# Fitting a minibinder to a grass protein

The surface this binder covers is a largely hydrophobic patch, where leucines and valines from helices and loops lie beside a short strand bearing a tryptophan. It belongs to a bifunctional inhibitor/plant lipid transfer protein/seed storage helical domain-containing protein from the Andropogoneae grasses.

The target sequence, possibly a single domain: MMYTKVILRLMAFSLVFSMLVTHQACGEEDCYEDKEAVKSRCKKSINIVGNFVEPTAKCCEKVRASNMACICRKITAKEQLLVLSVVKLVQVARKCGNPVAAGSKCGIWTIPPAVGAQA

The starting minibinder, 68 residues long: QSEKELLEKKFLEIVSLRKKYGNNYFYSENIKPLFKAFMKEADPEFKEYLKKKYPEEFEEMTKKYLED

Modelled complex:
């Protein structure tokens, strides 16, 4: 009886702890709100339609405050096909002064070296 | 606005990437998975629409990135 309650508490604690550790240890798991804010504030600059539009101050403020690598990893297939251009998102991050590293992925897109970079 | 309009614009974006960068090995290897993901999401009726509206672009993209 006593062992069963202790085991159940340890199992429940382990499950809760694993969830919390996963979120906290990665630090990047909880970028969903930042992703949605970047999608909203930068919408004109990352729109699939039309020419690239320079990011606004409000867009860049959010980009600089966000883990853009985490956002890039959380972009869904439907988002990158129907909602935004990951190619433009990478350019926005660079122009706002918070670039995602070359060679890493943003959605399915592998970020190319910057202009003038020697590989 | 509609999913069809957005997918059509995405197709044109990928075509533009191929036109700009298709001869660069790094970009060609990067464009291929993007086009494959697009073709996986596009239903058969929409593919026929693109083939009819953009016959040269559609043929070039499929030849370049889907043929083995």
């Amino acid at each position: 009886m006593m062992y069963t309650k202790v085991i159940l508490r340890l199992m429940a604690f382990s499950l809760v702890f694993s969830m919390l550790v996963t979120h906290q240890a990665c630090g990047e798991e909880d970028c969903y709100e930042d992703k949605e804010a970047v999608k909203s504030r930068c919408k004109k600059s990352i729109n699939i339609v039309g020419n690239f539009v320079e990011p606004t101050a409000k867009c860049c403020e959010k980009v600089r405050a966000s883990n853009m690598a985490c956002i890039c990893r959380k972009i869904t297939a439907k988002e990158q096909l129907l909602v935004l251009s990951v190619v433009k998102l990478v350019q926005v991050a660079r122009k706002c002064g918070n670039p995602v590293a070359a060679g890493s992925k943003c959605g399915i897109w592998t970020i190319p070296p910057a202009v003038g970079a020697q590989a | 606005q509609s999913e069809k309009e957005l997918l059509e614009k995405k197709f044109l974006e990928i075509v533009s990437l191929r036109k700009k960068y298709g001869n660069n090995y790094f970009y060609s290897e990067n464009i291929k998975p993007l086009f494959k993901a697009f073709m996986k999401e596009a239903d058969p009726e929409f593919k026929e629409y693109l083939k009819k509206k953009y016959p040269e672009e559609f043929e070039e993209m499929t030849k370049k990135y889907l043929e083995d």

Every structure and outcome here is computed, and none has been tested experimentally. Each variant is made from the working design, the best binder so far, and compared with it. Substitutions are always in the binder.

1. Do L to T at position 6, K to F at position 10 and N to E at position 30 improve, impair or maintain binding? They are predicted to impair it. The substitutions span the first two helices, but neither this variant nor the start can be placed reliably on the target, so contacts offer no explanation.

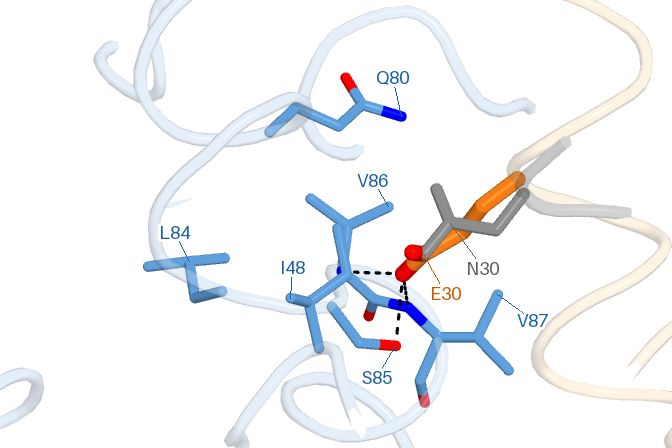
N to E at position 30 near target Q80, L84 and S85, with the old binder overlaid on the new pose (old side chain gray, new orange, target blue). The close-ups each come from a single predicted structure, whose polar contacts are dashed; the description keeps to bonds found in a majority of the models.

2. What does P to K at position 33 mean for binding? A large predicted gain, making this the working design. The binder now has a defined placement, with K33 in helix 2 resting against target I108 and hydrogen bonding to its backbone and to target T110. Proline disrupts helices, so its removal may matter as much as these contacts. The gain comes despite the like charge of target K105 nearby.

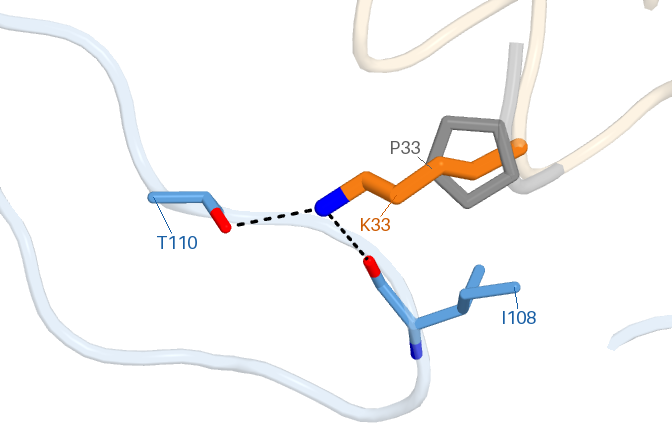
P to K at position 33, beside target I108 and T110.

3. What is the verdict on K to Q at position 9, E to F at position 13 and Y to R at position 27? Strongly detrimental in the prediction. Previously K9 meets target V49, E13 hydrogen bonds to target S85, and Y27 lies against target W109 and P112. The variant has no dependable placement, and any of the substitutions could be responsible.

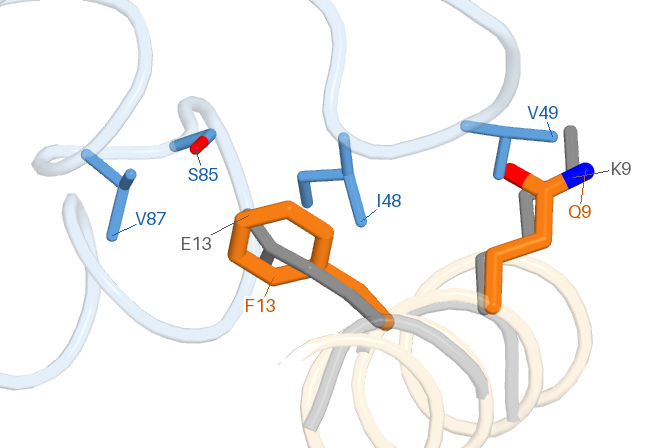
E to F at position 13 and K to Q at position 9, overlaid on the earlier pose near target I48, V49 and S85.

4. Better, worse or a tie for E to L at position 13 with Y to W at position 27? Predicted to be far worse. The binder again finds no convincing position. Leucine cannot reproduce the glutamate's hydrogen bond to target S85, though its effect cannot be separated from that of the larger ring.

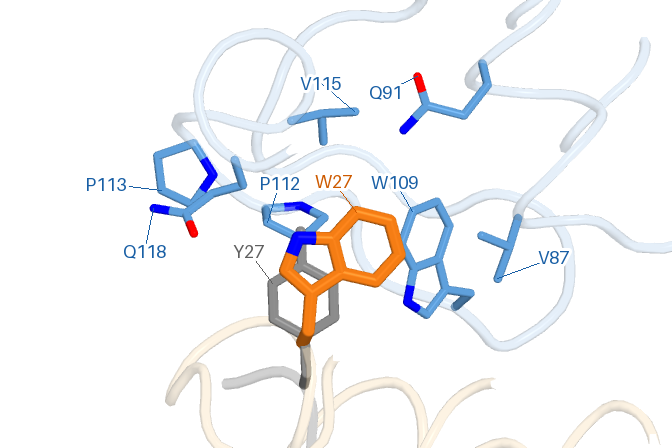
Y to W at position 27, with target V87, W109 and P112.

5. Are I to N at position 31 and A to H at position 37 likely to help, hurt or maintain binding? The prediction is that they hurt. In helix 2, H37 gains packing against target I108, but polar N31 gives up isoleucine's contact with target W109. Binder K33 also loses its hydrogen bonds, and these losses may outweigh new packing around target L81.

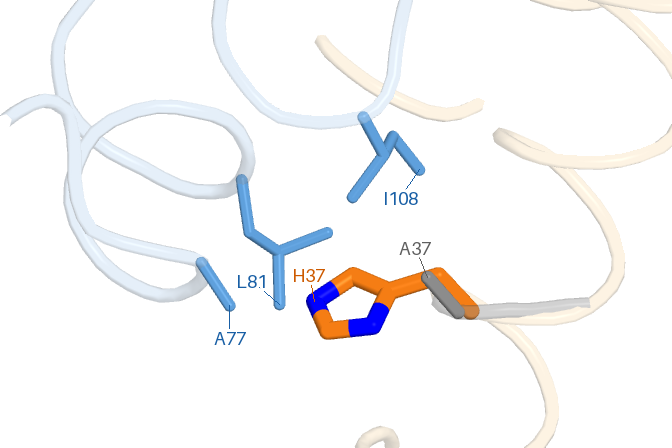
A to H at position 37, near target A77, L81 and I108.

6. How does binding respond to Q to S at position 1, K to P at position 33 and F to L at position 46? Predicted binding falls. Positions 1 and 46 make no consistent target contact, while proline loses the lysine's hydrogen bonds. Binder Y27, N30 and I31 all stop packing against target W109, suggesting that proline unsettles helix 2.

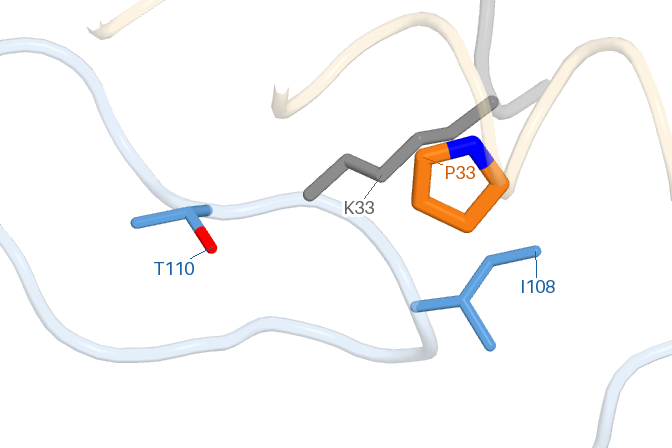
K to P at position 33, beside target I108 and T110.

7. What is the verdict on K to M at position 10 with N to Y at position 30? Highly detrimental, as modelled, with no reliable placement left. In the working design, K10 hydrogen bonds to the target backbone at Q80 and L84, and N30 does so at T110. Methionine cannot donate such bonds and tyrosine is much bulkier than asparagine, so either could remove an anchor.

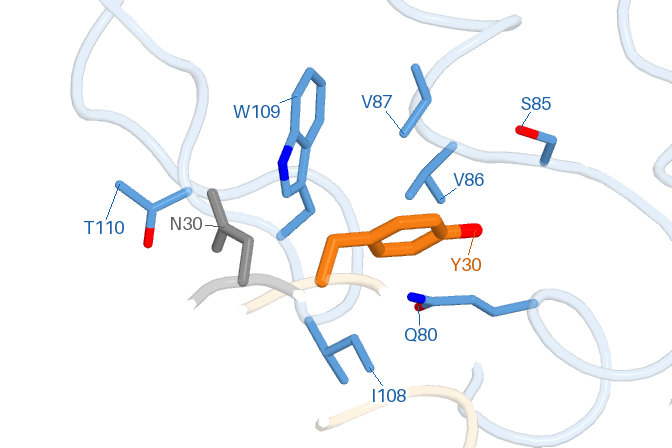
N to Y at position 30, with target I108, W109 and T110.

8. Is K to A at position 9 with A to L at position 37 better, worse or a tie? Better by prediction, and both carry forward. A9 only grazes the target near V49, where lysine packs before. L37 reaches target A77, Q80, L81 and I108, plausibly covering a greasy surface that alanine is too short to fill. Binder F38 also gains contact with target L81.

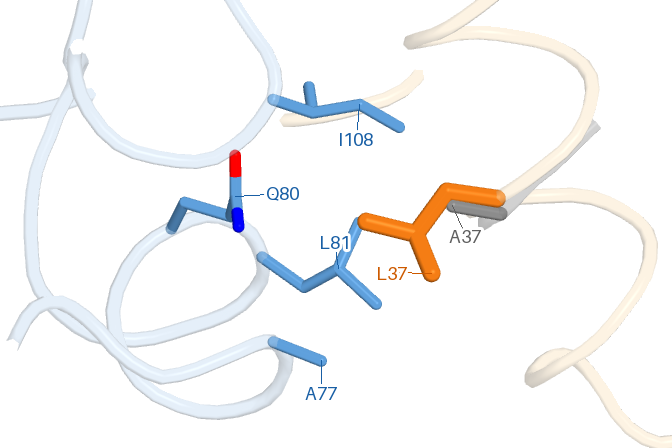
A to L at position 37, among target A77, Q80, L81 and I108.

9. Should A to V at position 9 and N to D at position 30 strengthen, weaken or preserve binding? They are expected to weaken it greatly. V9 packs against target I48 and V49, and D30 adds a salt bridge to target K105. However, binder K33 loses its hold on target I108 and T110, so attractive local contacts may come at a neighbour's expense.

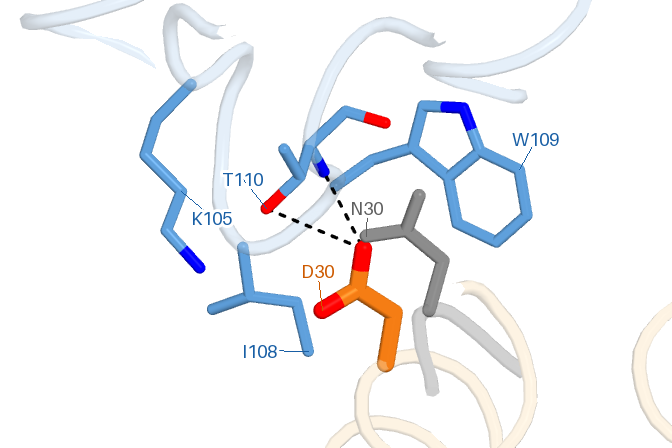
N to D at position 30, near target K105, W109 and T110.

10. What follows from L to V at position 34 and F to H at position 38? Sharply reduced predicted binding. These helix 2 positions still touch target I108 and L81 respectively, but binder K10 and K33 each lose hydrogen bonding to the target backbone, and I31 leaves target W109. Smaller or more polar side chains may seat the helix differently.

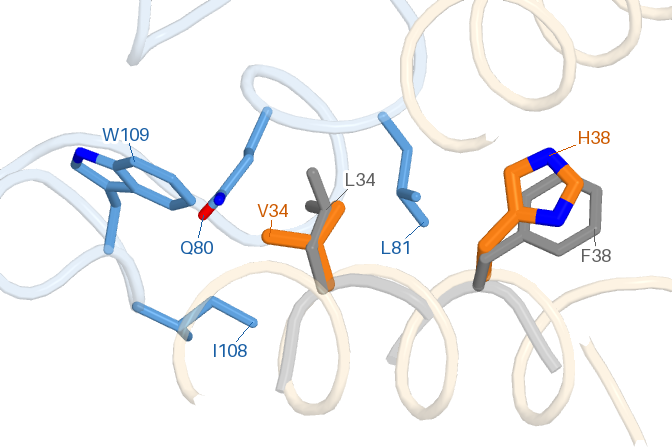
L to V at position 34 and F to H at position 38, near target L81 and I108.

11. What is the call on L to M at position 7, F to E at position 26 and Y to W at position 27? Beneficial in the prediction, and all three join the working design. M7 spans target L81 and L82, while E26 keeps the contact with target P113. The broader W27 ring adds target V87 to W109 and P112, and binder N30 gains a backbone hydrogen bond with target W109. Wider hydrophobic coverage may explain the shared gain.

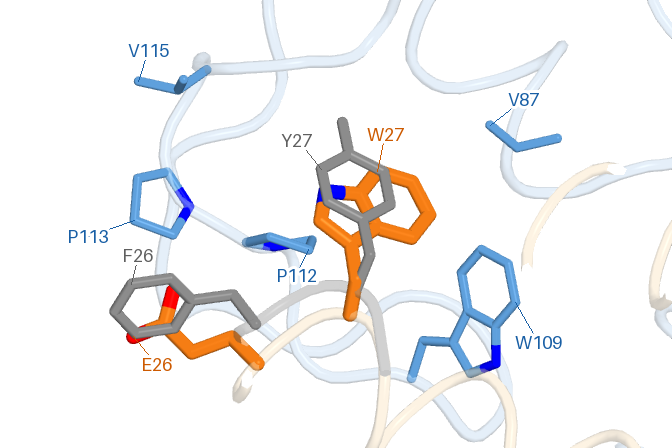
Y to W at position 27 and F to E at position 26, near target V87, W109, P112 and P113.

12. Better, worse or level for L to I at position 6 with W to F at position 27? Much worse, as computed. I6 settles against target I48 and L82, but F27 keeps only target P112, losing V87 and W109. Binder K10 and N30 lose some hydrogen bonding too. The smaller ring may be unable to bridge this patch.

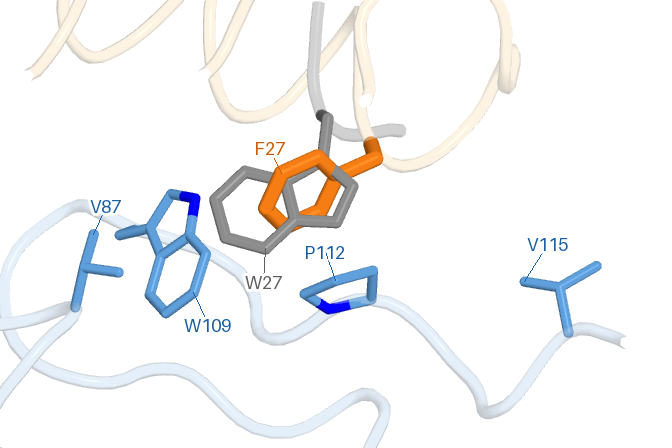
W to F at position 27, with target V87, W109 and P112.

13. Do E to K at position 13, L to F at position 34 and L to E at position 37 improve, impair or maintain binding? They severely impair predicted binding, leaving no trustworthy placement. The set reverses a charge beside target S85, adds bulk near target I108 and W109, and puts an acid where leucine meets target A77 and L81. Each is a plausible cause.

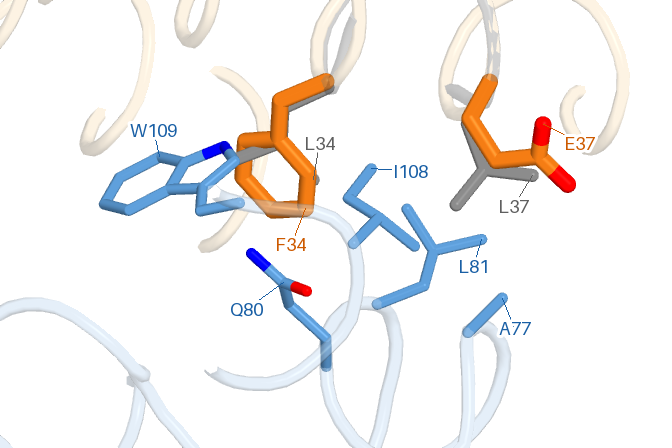
L to F at position 34 and L to E at position 37, overlaid on the earlier pose near target A77, L81 and W109.

14. What is the consequence of K to H at position 10, L to K at position 17 and F to M at position 38? Greatly reduced binding is predicted. H10 bonds to the target backbone at L81 instead of Q80 and L84, and charged K17 abandons leucine's packing against target V87 and W109. M38 retains target L81, so suspicion falls on the two helix 1 substitutions.

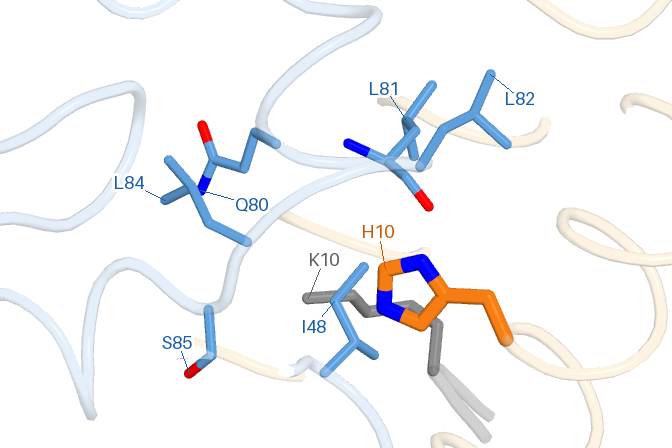
K to H at position 10, near target Q80, L81 and L84.

15. What is the verdict on A to L at position 9 with L to I at position 34? Detrimental, as modelled. L9 only brushes target I48 and V49, where alanine packs. I34 keeps target I108 but loses Q80 and W109, perhaps because branching near the backbone changes its reach.

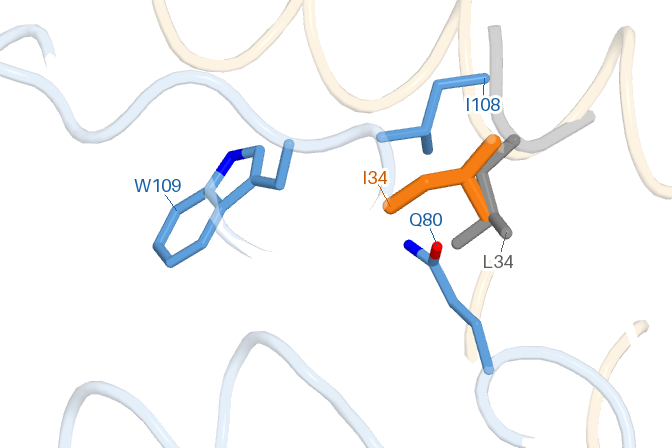
L to I at position 34, with target Q80, I108 and W109.

16. Is F to M at position 38 alone better, worse or a tie? Roughly a predicted tie, so the working design stays. Both side chains lie against target L81, suggesting that an aromatic ring is unnecessary here. This also points to the other substitutions as the trouble in variant 14.

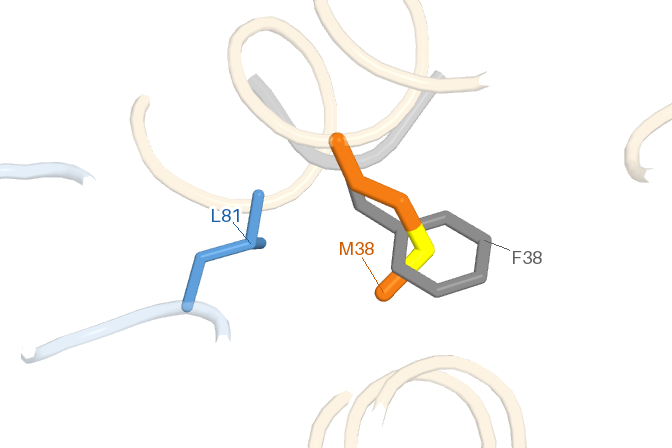
F to M at position 38, beside target L81.

17. Does A to L at position 9 alone help, hurt or preserve binding? It is expected to hurt. Leucine touches target V49 but loses I48. Binder K33 regains contacts, but M7 leaves target L81 and L34 leaves target I108, as though the added bulk shifts both helices.

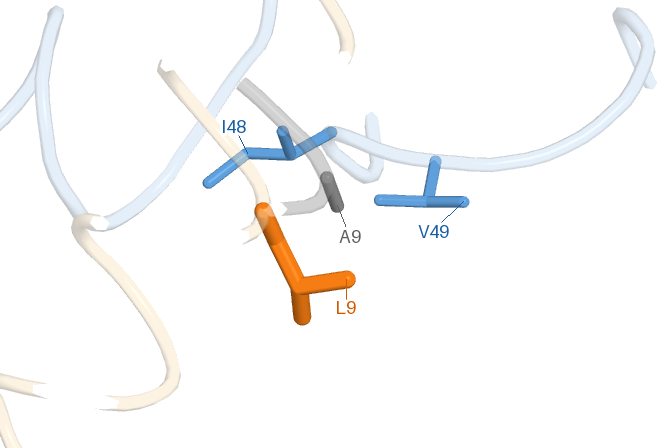
A to L at position 9, beside target I48 and V49.

18. How does binding change with L to I at position 6 and F to L at position 38? Predicted binding rises, and both enter the working design. I6 rests against target L82, which leucine only skims, and L38 keeps the contact with target L81, although binder M7 loses it. A snugger hydrophobic fit is plausible, but neither substitution can take sole credit.

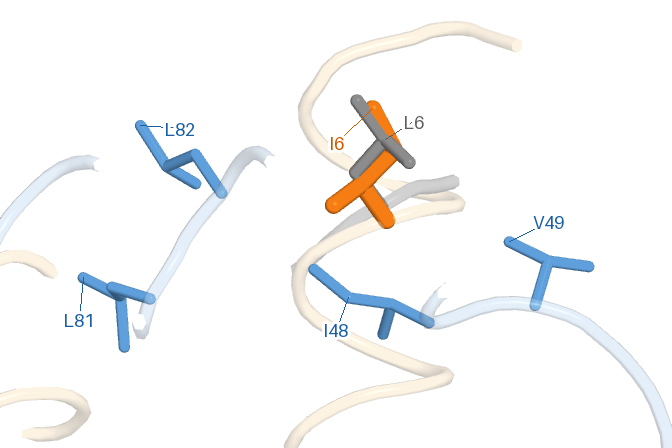
L to I at position 6, near target I48, V49, L81 and L82.

19. What is the call on W to N at position 27 with L to V at position 37? Strongly detrimental in the prediction. N27 scarcely reaches target P112, whereas tryptophan covers W109, P112 and V115. V37 loses target A77 and only grazes L81. Both shorter side chains probably leave hydrophobic surface uncovered.

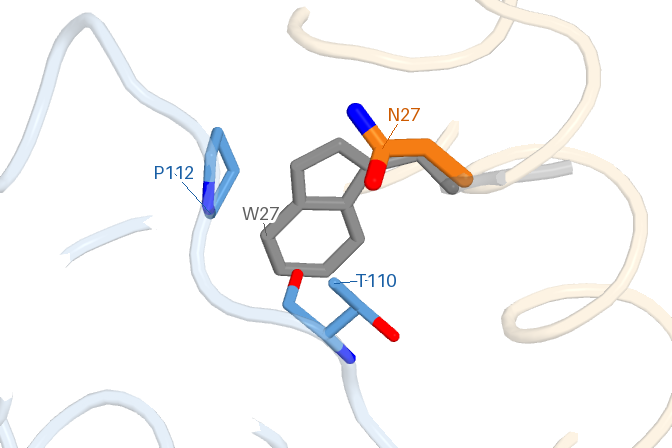
W to N at position 27 near target T110 and P112, with the old binder overlaid on the new pose.

The best design overall is variant 18, predicted to be far better than the start, with a confidently modelled interface. It carries the new residues I6, M7, A9, E26, W27, K33, L37 and L38.

Its sequence: QSEKEIMEAKFLEIVSLRKKYGNNYEWSENIKKLFKLLMKEADPEFKEYLKKKYPEEFEEMTKKYLED

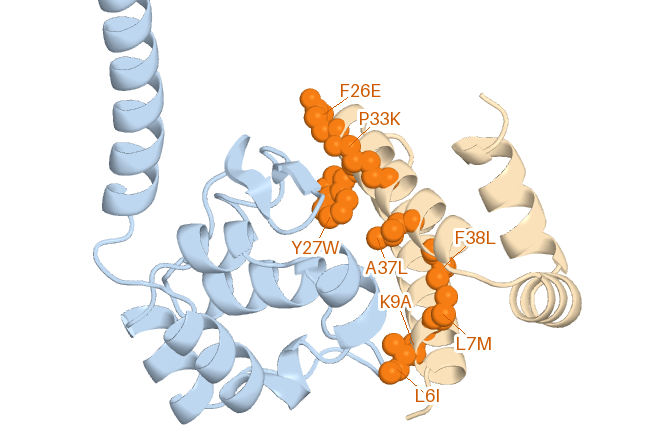
The final complex, with the target pale blue, the binder pale orange and side chains that differ from the start as orange spheres.

For this target, the predictions favor two helices offering well-fitted hydrophobic side chains and a few polar anchors. On binder helix 2, that means tryptophan at position 27 against target W109 and P112, leucine at 34 against target Q80, I108 and W109, and leucine at 37 against target A77 and L81. Position 38 accepts several nonpolar shapes. On helix 1, they favor nonpolar residues at 6 and 7 beside target L82, a small alanine at 9, and leucine at 17. Binder K10 and N30 hydrogen bond to the target backbone, and E13 to target S85.

The predictions argue against proline at position 33, even though the lysine there has no steady contact in the final design, and against bulk at 9. Variants that replace the polar anchors, shrink 27 or 37, reshape 34 or put charge at 17 or 37 also fare poorly, although those lessons come from combined substitutions and are less certain for any single position.